A minibinder against putative pterin-4-alpha-carbinolamine dehydratase

The starting design is a 79-residue minibinder that lies across a helix and a neighbouring strand of its target, a putative pterin-4-alpha-carbinolamine dehydratase. Every structure and every effect on binding described here is computed, not measured.

Target sequence: MSDKLSDTARKTTLEPLLENGWSMVEGRDAIHKEFKFGDFTEAFGFMTRAAIWAEKWNHHPEWFNVYNKVQITLTTHDVDGLSSLDVKLARKFDGLVG

Starting design: GSESEFENSYQVPGIRKDPKGPAAILEFRAPGAKESKEVRLTKKDLSEFERKIAAGELTDESVMKKFEAKAEKQKKEAQ

Backbone model:
Amino acid sequence: MSDKLSDTARKTTLEPLLENGWSMVEGRDAIHKEFKFGDFTEAFGFMTRAAIWAEKWNHHPEWFNVYNKVQITLTTHDVDGLSSLDVKLARKFDGLVG
Amino acid sequence: GSESEFENSYQVPGIRKDPKGPAAILEFRAPGAKESKEVRLTKKDLSEFERKIAAGELTDESVMKKFEAKAEKQKKEAQ
């Protein structure tokens, strides 16, 4: 459910993401990852796939793109921190790049 | 890398949910532009971009031209 992650859920679901290139944002209960591609078109292709899933699950990242880089931050302001939706989207985004 | 190395690059510095509809509001900036523009992209628009990019049909320039054309049309419709 979309509650704030418990300490147990952080160890079982969040920690694997931190081991796979996601990091905690300083001062926020949020995770961040930079994805890198070959050019702008490839980066935007990823953003379109990610946006479709974000719309499907009605949960939207904070993101920023310059050329071949896409920076994504995930958090859930309804619970003022990370929720299972953030973990679910992060796992989906990792899968979209391979 | 340095952000200044990419200041003459194609950019999408933000995408946000359009609170008034199912569209995404995409902020974009062409190389050399002084400021960003916005374009509304529906789910259908996003899916079409994804399909064409996967098929190798688009280039950096052609994606940006599509943003610019659509944003201009939307600007005129809002006037």

A binder loop runs along the target strand, with Y10 and V12 making backbone hydrogen bonds to target Y67 and N65. The V12 side chain rests among target F40, F44 and M47. Binder L26, F49, I53, V63 and F67 also gather around target F44, while binder D60 hydrogen-bonds to target T41. Each step alters the best design so far, called the reference, and is compared with it.

The first step combines E50D and D60F, and predicted binding is greatly reduced. In the reference, binder E50 lies against target R49, and D60 bonds to both the side chain and backbone of target T41. Phenylalanine has no side-chain hydrogen-bonding group, a plausible cost, but the variant cannot be placed reliably and neither replacement can be blamed alone.

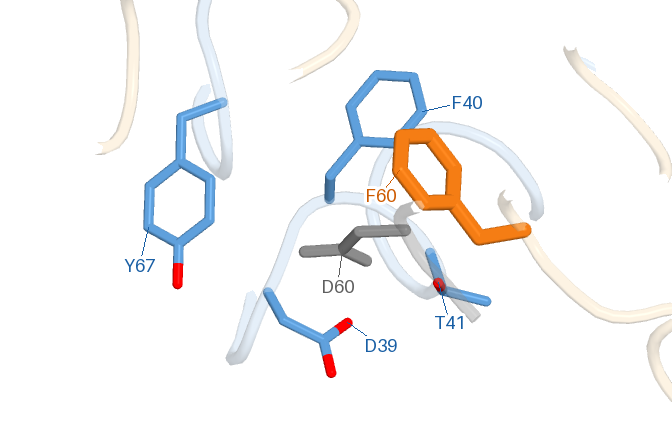
D60F near target D39, F40, T41 and Y67, with the old side chain gray, the new one orange and target residues blue. Each close-up shows one of several predicted models, with close polar atoms joined by dashes; some don't hold up in repeat predictions, and the text doesn't count them.

With F6I and Y10W, predicted binding is reduced. Binder F6 normally contacts target V66, and Y10 leans on target F40 while pairing with the backbone of target Y67. The new shapes may fit these surfaces less well, though the variant's position is too uncertain to tell.

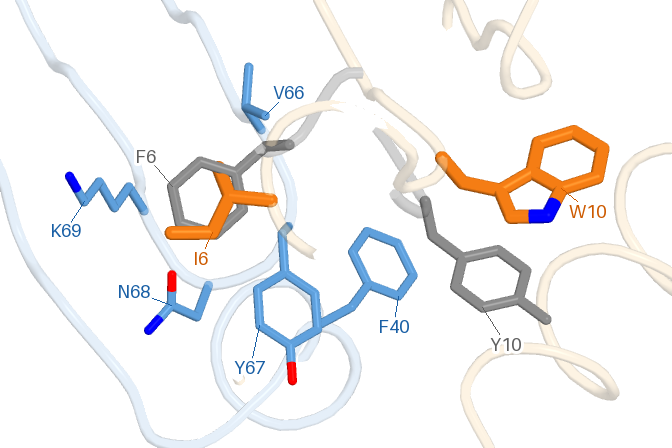
Y10W and F6I beside target F40, V66 and Y67.

F67L, made alone, greatly improves predicted binding. Both side chains reach from the binder's third helix to target F44, but with leucine, binder T59 gains a backbone hydrogen bond to target T41 and D60 gains a bond to the backbone of target F40. The smaller, flexible side chain probably lets this helix settle more favorably. This variant becomes the reference.

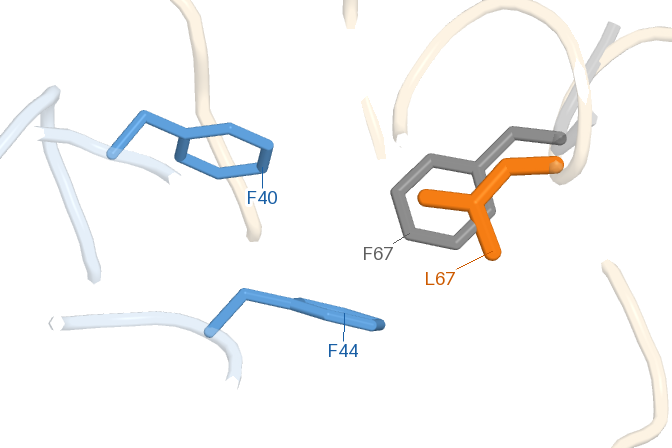
F67L with target F40 and F44.

Predicted binding is improved by P22K together with E50A, and both are carried forward. Binder loop position 22 only grazes target E55 before and after. In the second helix, alanine keeps the contact with target R49, while elsewhere binder F6 loses one with target F64. These contacts do not explain the gain.

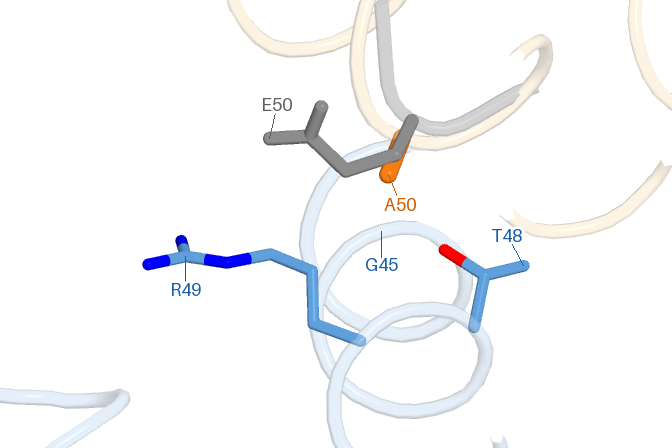
E50A facing target G45, T48 and R49.

The replacement I53K sharply reduces predicted binding. Isoleucine in the binder's second helix covers target T41, F44 and G45. Lysine leaves that patch for a salt bridge with target E42, and binder A50 parts from target R49. An ion pair is apparently a poor exchange for nonpolar cover over the shallow surface at a glycine.

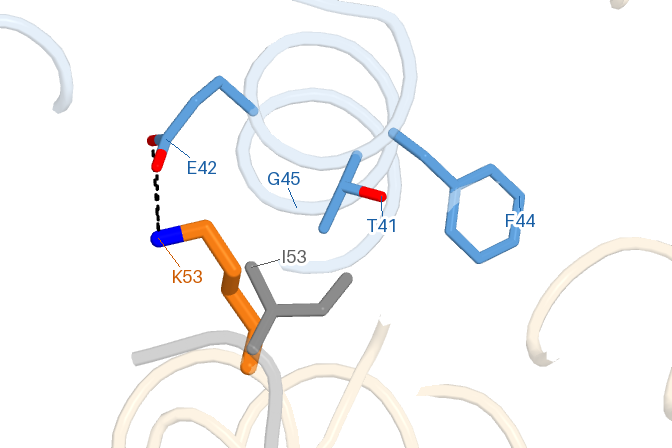
I53K among target T41, E42, F44 and G45.

When F49L is paired with I53H, predicted binding is reduced. Binder L49 retains target F44 and adds T48, while H53 keeps target T41 and G45 and hydrogen-bonds to E42 but loses F44. Binder L26 also loses target F44, and the links from binder A50 and T59 disappear. Thinner cover of target F44 is a likely cause.

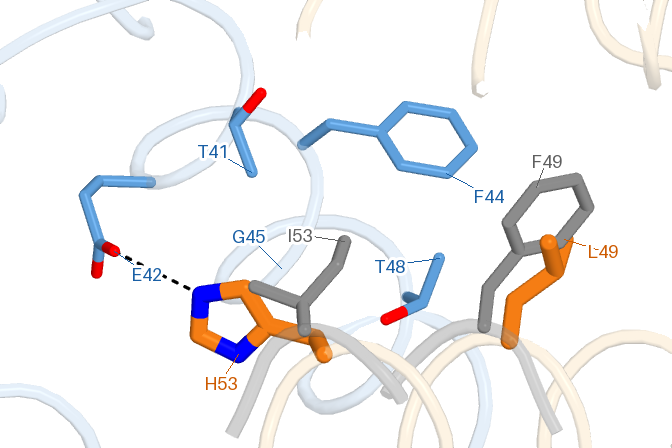
I53H and F49L against target T41, E42, F44, G45 and T48.

P13I and S36Y, both in loops, leave predicted binding essentially unchanged. Isoleucine meets target F64 as proline does, and binder position 36 makes no lasting contact with either side chain. The reference is retained.

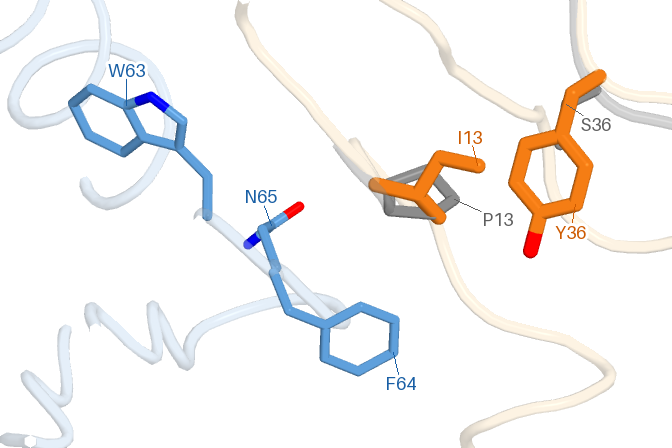
P13I and S36Y, shown with target W63, F64 and N65.

The next step makes K43H and L67R, and predicted binding is greatly reduced. In the reference, binder K43 only brushes target I52, whereas L67 belongs to the cluster around target F44. No dependable bound arrangement emerges. A charge in that nonpolar cluster is the likelier problem, although the step does not separate the two.

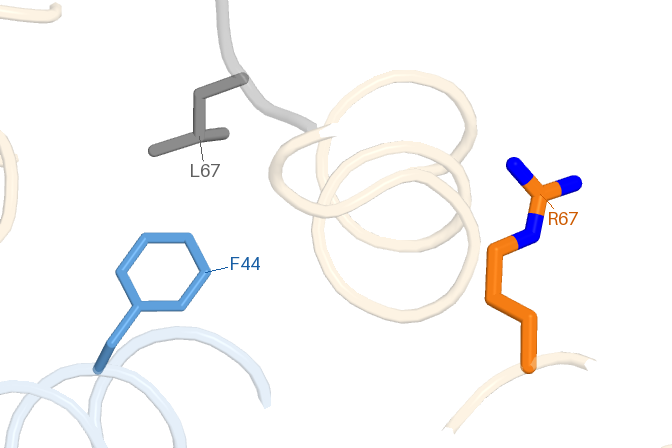
L67R near target F44, with the variant laid onto the earlier design's pose.

Predicted binding stays about the same with L26M and D60S. Methionine in the binder's second strand still reaches target F44. Serine keeps hydrogen bonds to target T41 and removes a negative charge near target D39, but lacks the bond to the target F40 backbone. Binder K43 gains target I52, while binder I15 loses target M47 and binder T59 loses its bond. Gains and losses may cancel, and neither replacement is kept.

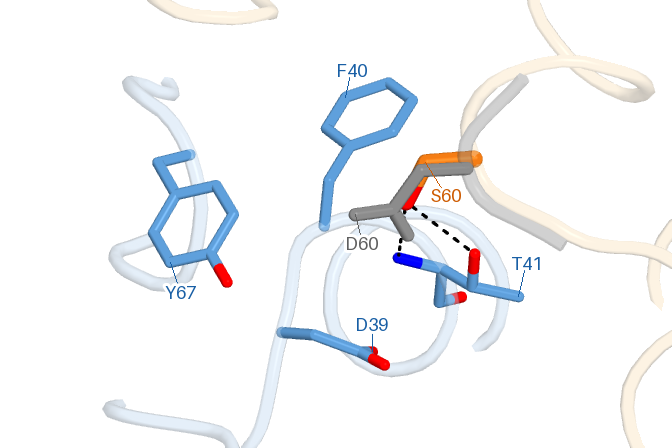
D60S beside target D39, F40, T41 and Y67.

V12Y alone strongly reduces predicted binding. Valine fits among target F40, F44 and M47 while its backbone pairs with target N65. Tyrosine gives up all of this and touches target E62 instead, and binder Q11 leaves target V66. The large, polar-tipped ring seems hard to accommodate where valine sits.

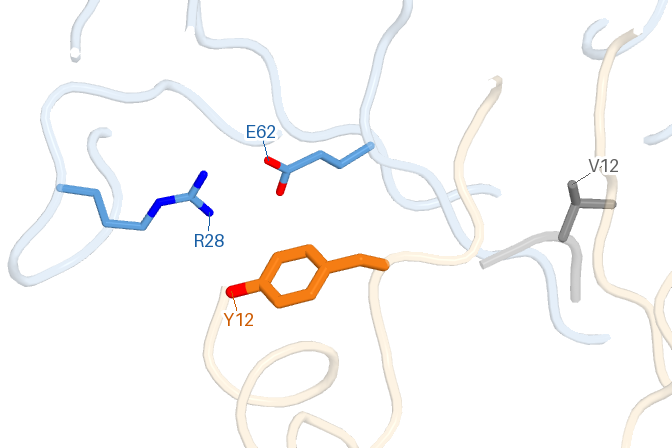
V12Y with target R28 and E62, the old binder laid onto the new pose.

S9R with K17L makes no appreciable difference to predicted binding. Arginine in the binder loop turns a glancing contact with target V66 into fuller contact with V66 and Y67. Leucine in the first strand trades target H60 for A54 and E55. Both sites appear tolerant, and the reference stands.

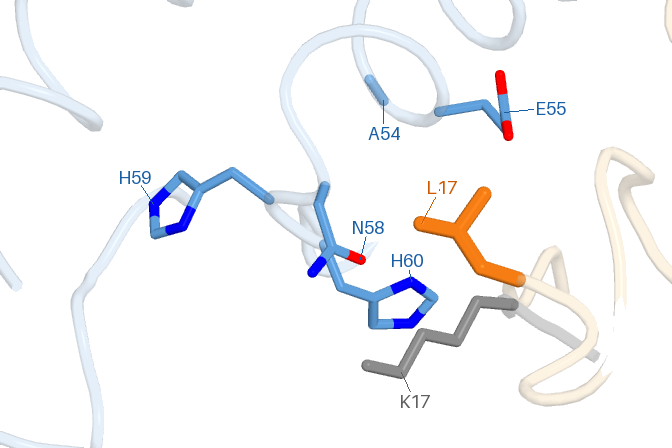
K17L near target A54, E55, N58 and H60.

Combining K17L with D60S also leaves predicted binding about level. Binder L17 now spans target A54, E55, N58, H59 and H60, and S60 still bonds to target T41. Binder V12 and G14 gain contacts with target W63, and I15 shifts from target M47 to A51, but the bonds from binder T59 to target T41 and from position 60 to target F40 are lost. The broader contact brings no net advantage.

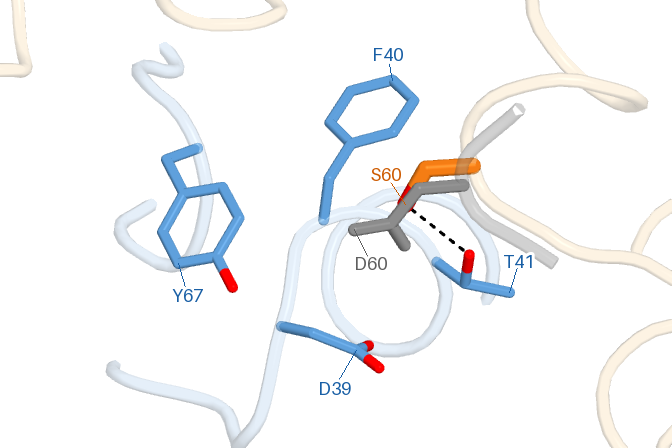
D60S and the surrounding target D39, F40, T41 and Y67.

With I53V and L67Y, predicted binding is greatly reduced. Both binder positions touch target F44 in the reference. Valine shortens one side chain, and tyrosine restores a ring where leucine has outperformed phenylalanine. Either could disturb the fit, but the variant has no trustworthy placement from which to judge.

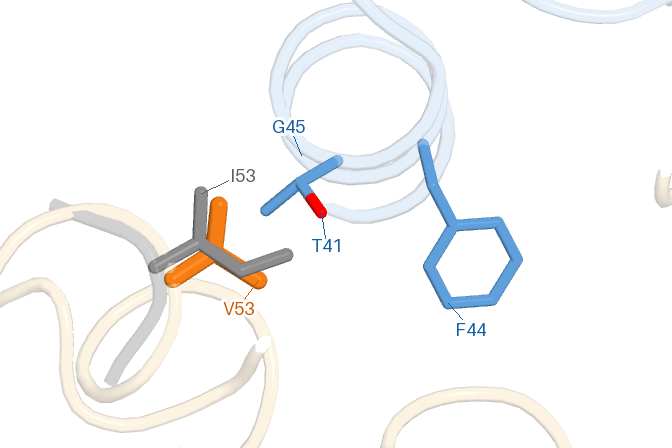
I53V over target T41, F44 and G45.

Predicted binding is sharply reduced by V12F. Of valine's partners, phenylalanine retains only target F40, and the backbone pairing with target N65 is gone. Binder T59 and D60 also lose bonds to target T41 and F40, respectively. Since this ring has no hydroxyl, bulk is the likely difficulty it shares with tyrosine.

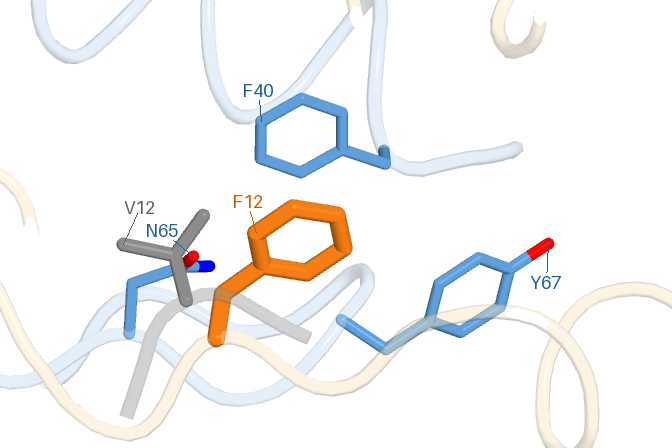
V12F with target F40, N65 and Y67, the old binder laid onto the new pose.

After K17Q, predicted binding is effectively unchanged. Glutamine stays against target H60 and hydrogen-bonds to target N58, and binder K22 adds a backbone hydrogen bond with target E55. Such bonds compete with water, which may be why they add little. The replacement is not kept.

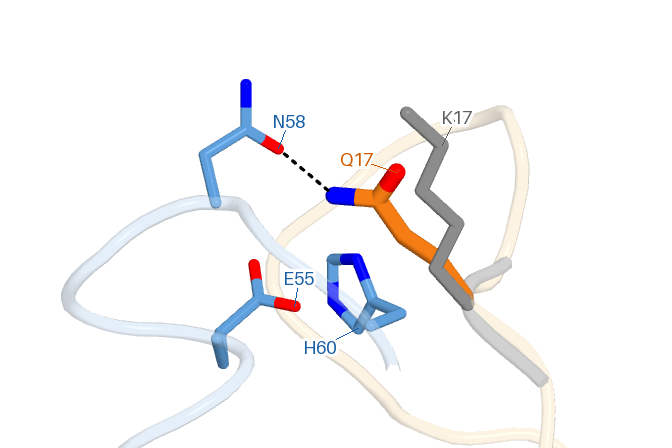
K17Q next to target E55, N58 and H60.

Y10F and V12F together reduce predicted binding. Here binder F12 does keep target F40, F44 and M47 and the backbone pairing with N65, but F10 loses target F40 and the backbone bond to target Y67. Binder I15, T59 and D60 lose contacts too, despite gains at S9, G14 and I15. A ring can thus occupy position 12, seemingly at the expense of nearby interactions.

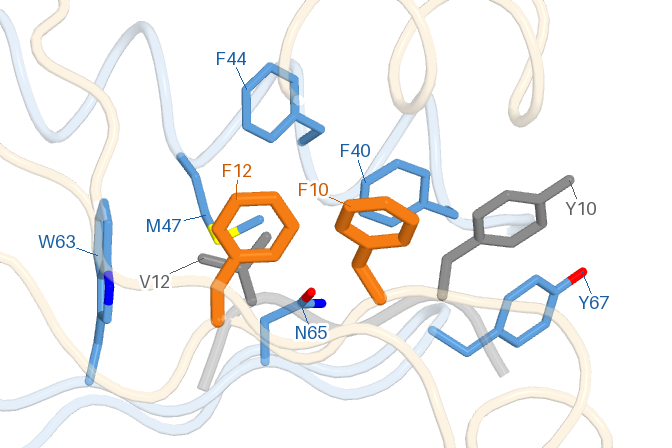
V12F and Y10F among target F40, F44, M47, N65 and Y67.

A24V and S47K together improve predicted binding. Valine in the binder's second strand just reaches target E55, where alanine has no consistent contact. Lysine in the second helix lies against target I52, which serine only skims. Its hydrocarbon stem may extend the nonpolar interface, and valine generally suits strands, but the credit belongs to the pair. Both enter the reference.

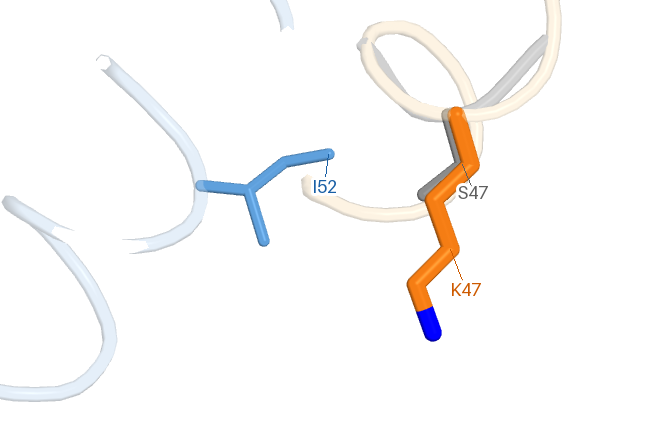
S47K beside target I52.

Against this reference, K43R leaves predicted binding much the same. The binder's lysine has a marginal contact with target I52, whereas arginine lies along target E55 and K56 and forms a salt bridge with E55. Binder V24 also draws closer to target E55. The cost of shedding water may offset the ion pair, and arginine is not adopted.

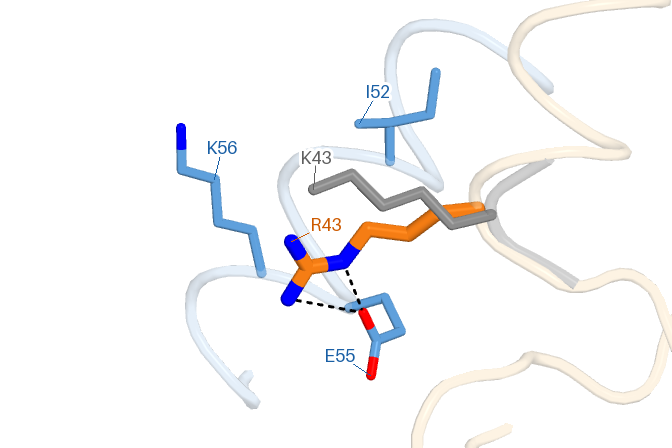
K43R with target I52, E55 and K56.

Predicted binding is essentially unchanged by S9L and A23N. Leucine makes firmer contact with target V66 than serine does, binder position 23 remains at the fringe of target E55, and binder K17 loses a hydrogen bond to target N58. Neither replacement is carried forward.

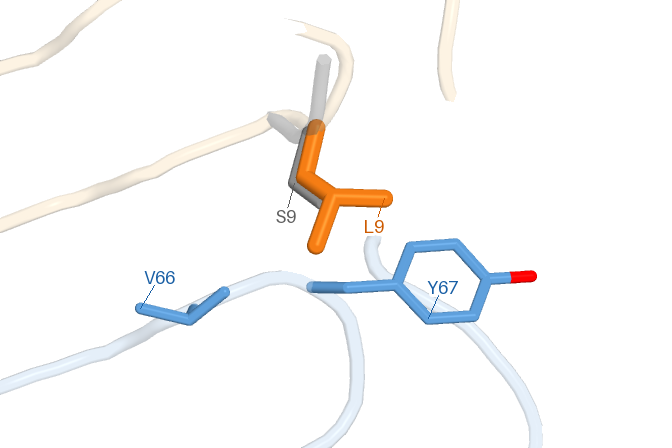
S9L near target V66 and Y67.

The best design of the series carries P22K, A24V, S47K, E50A and F67L. Its predicted binding is greatly improved over the start, and its interface is modelled with confidence.

Final design: GSESEFENSYQVPGIRKDPKGKAVILEFRAPGAKESKEVRLTKKDLKEFARKIAAGELTDESVMKKLEAKAEKQKKEAQ

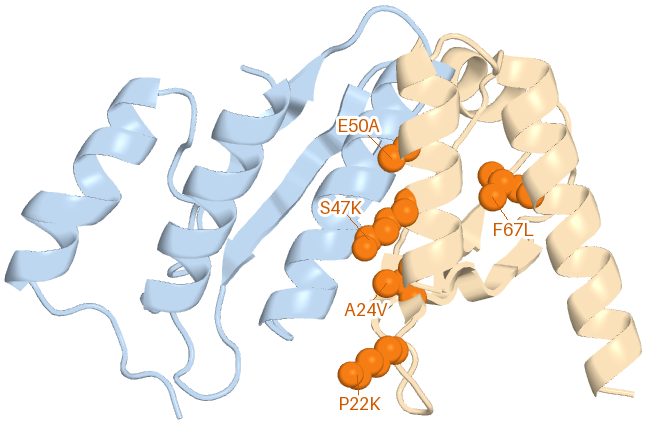
The whole final complex, with the target pale blue, the binder pale orange and side chains that differ from the start as orange spheres.

For this target, the predictions favor a closely fitted nonpolar surface around target F40 and F44, supplied by binder Y10, V12, L26, F49, I53, V63, M64 and L67. Aliphatic side chains fare best at three positions: valine at 12, isoleucine at 53 and leucine at 67. Hydrogen bonds flank this core, from the backbones of binder Y10, V12 and I15 to target Y67, N65 and W63, and from a small polar residue at binder position 60, aspartate or serine, to target T41.

At the margins, the predictions favor binder K22 with A50 and V24 with K47, each supported only as a pair, and are largely indifferent to the replacements tried at binder positions 9, 13, 17, 23 and 36. They weigh against aromatic rings at binder positions 12 and 67, against charged or polar side chains at 53 and probably 67, and against any new contact that comes at the cost of covering target F44 or pairing with the target strand.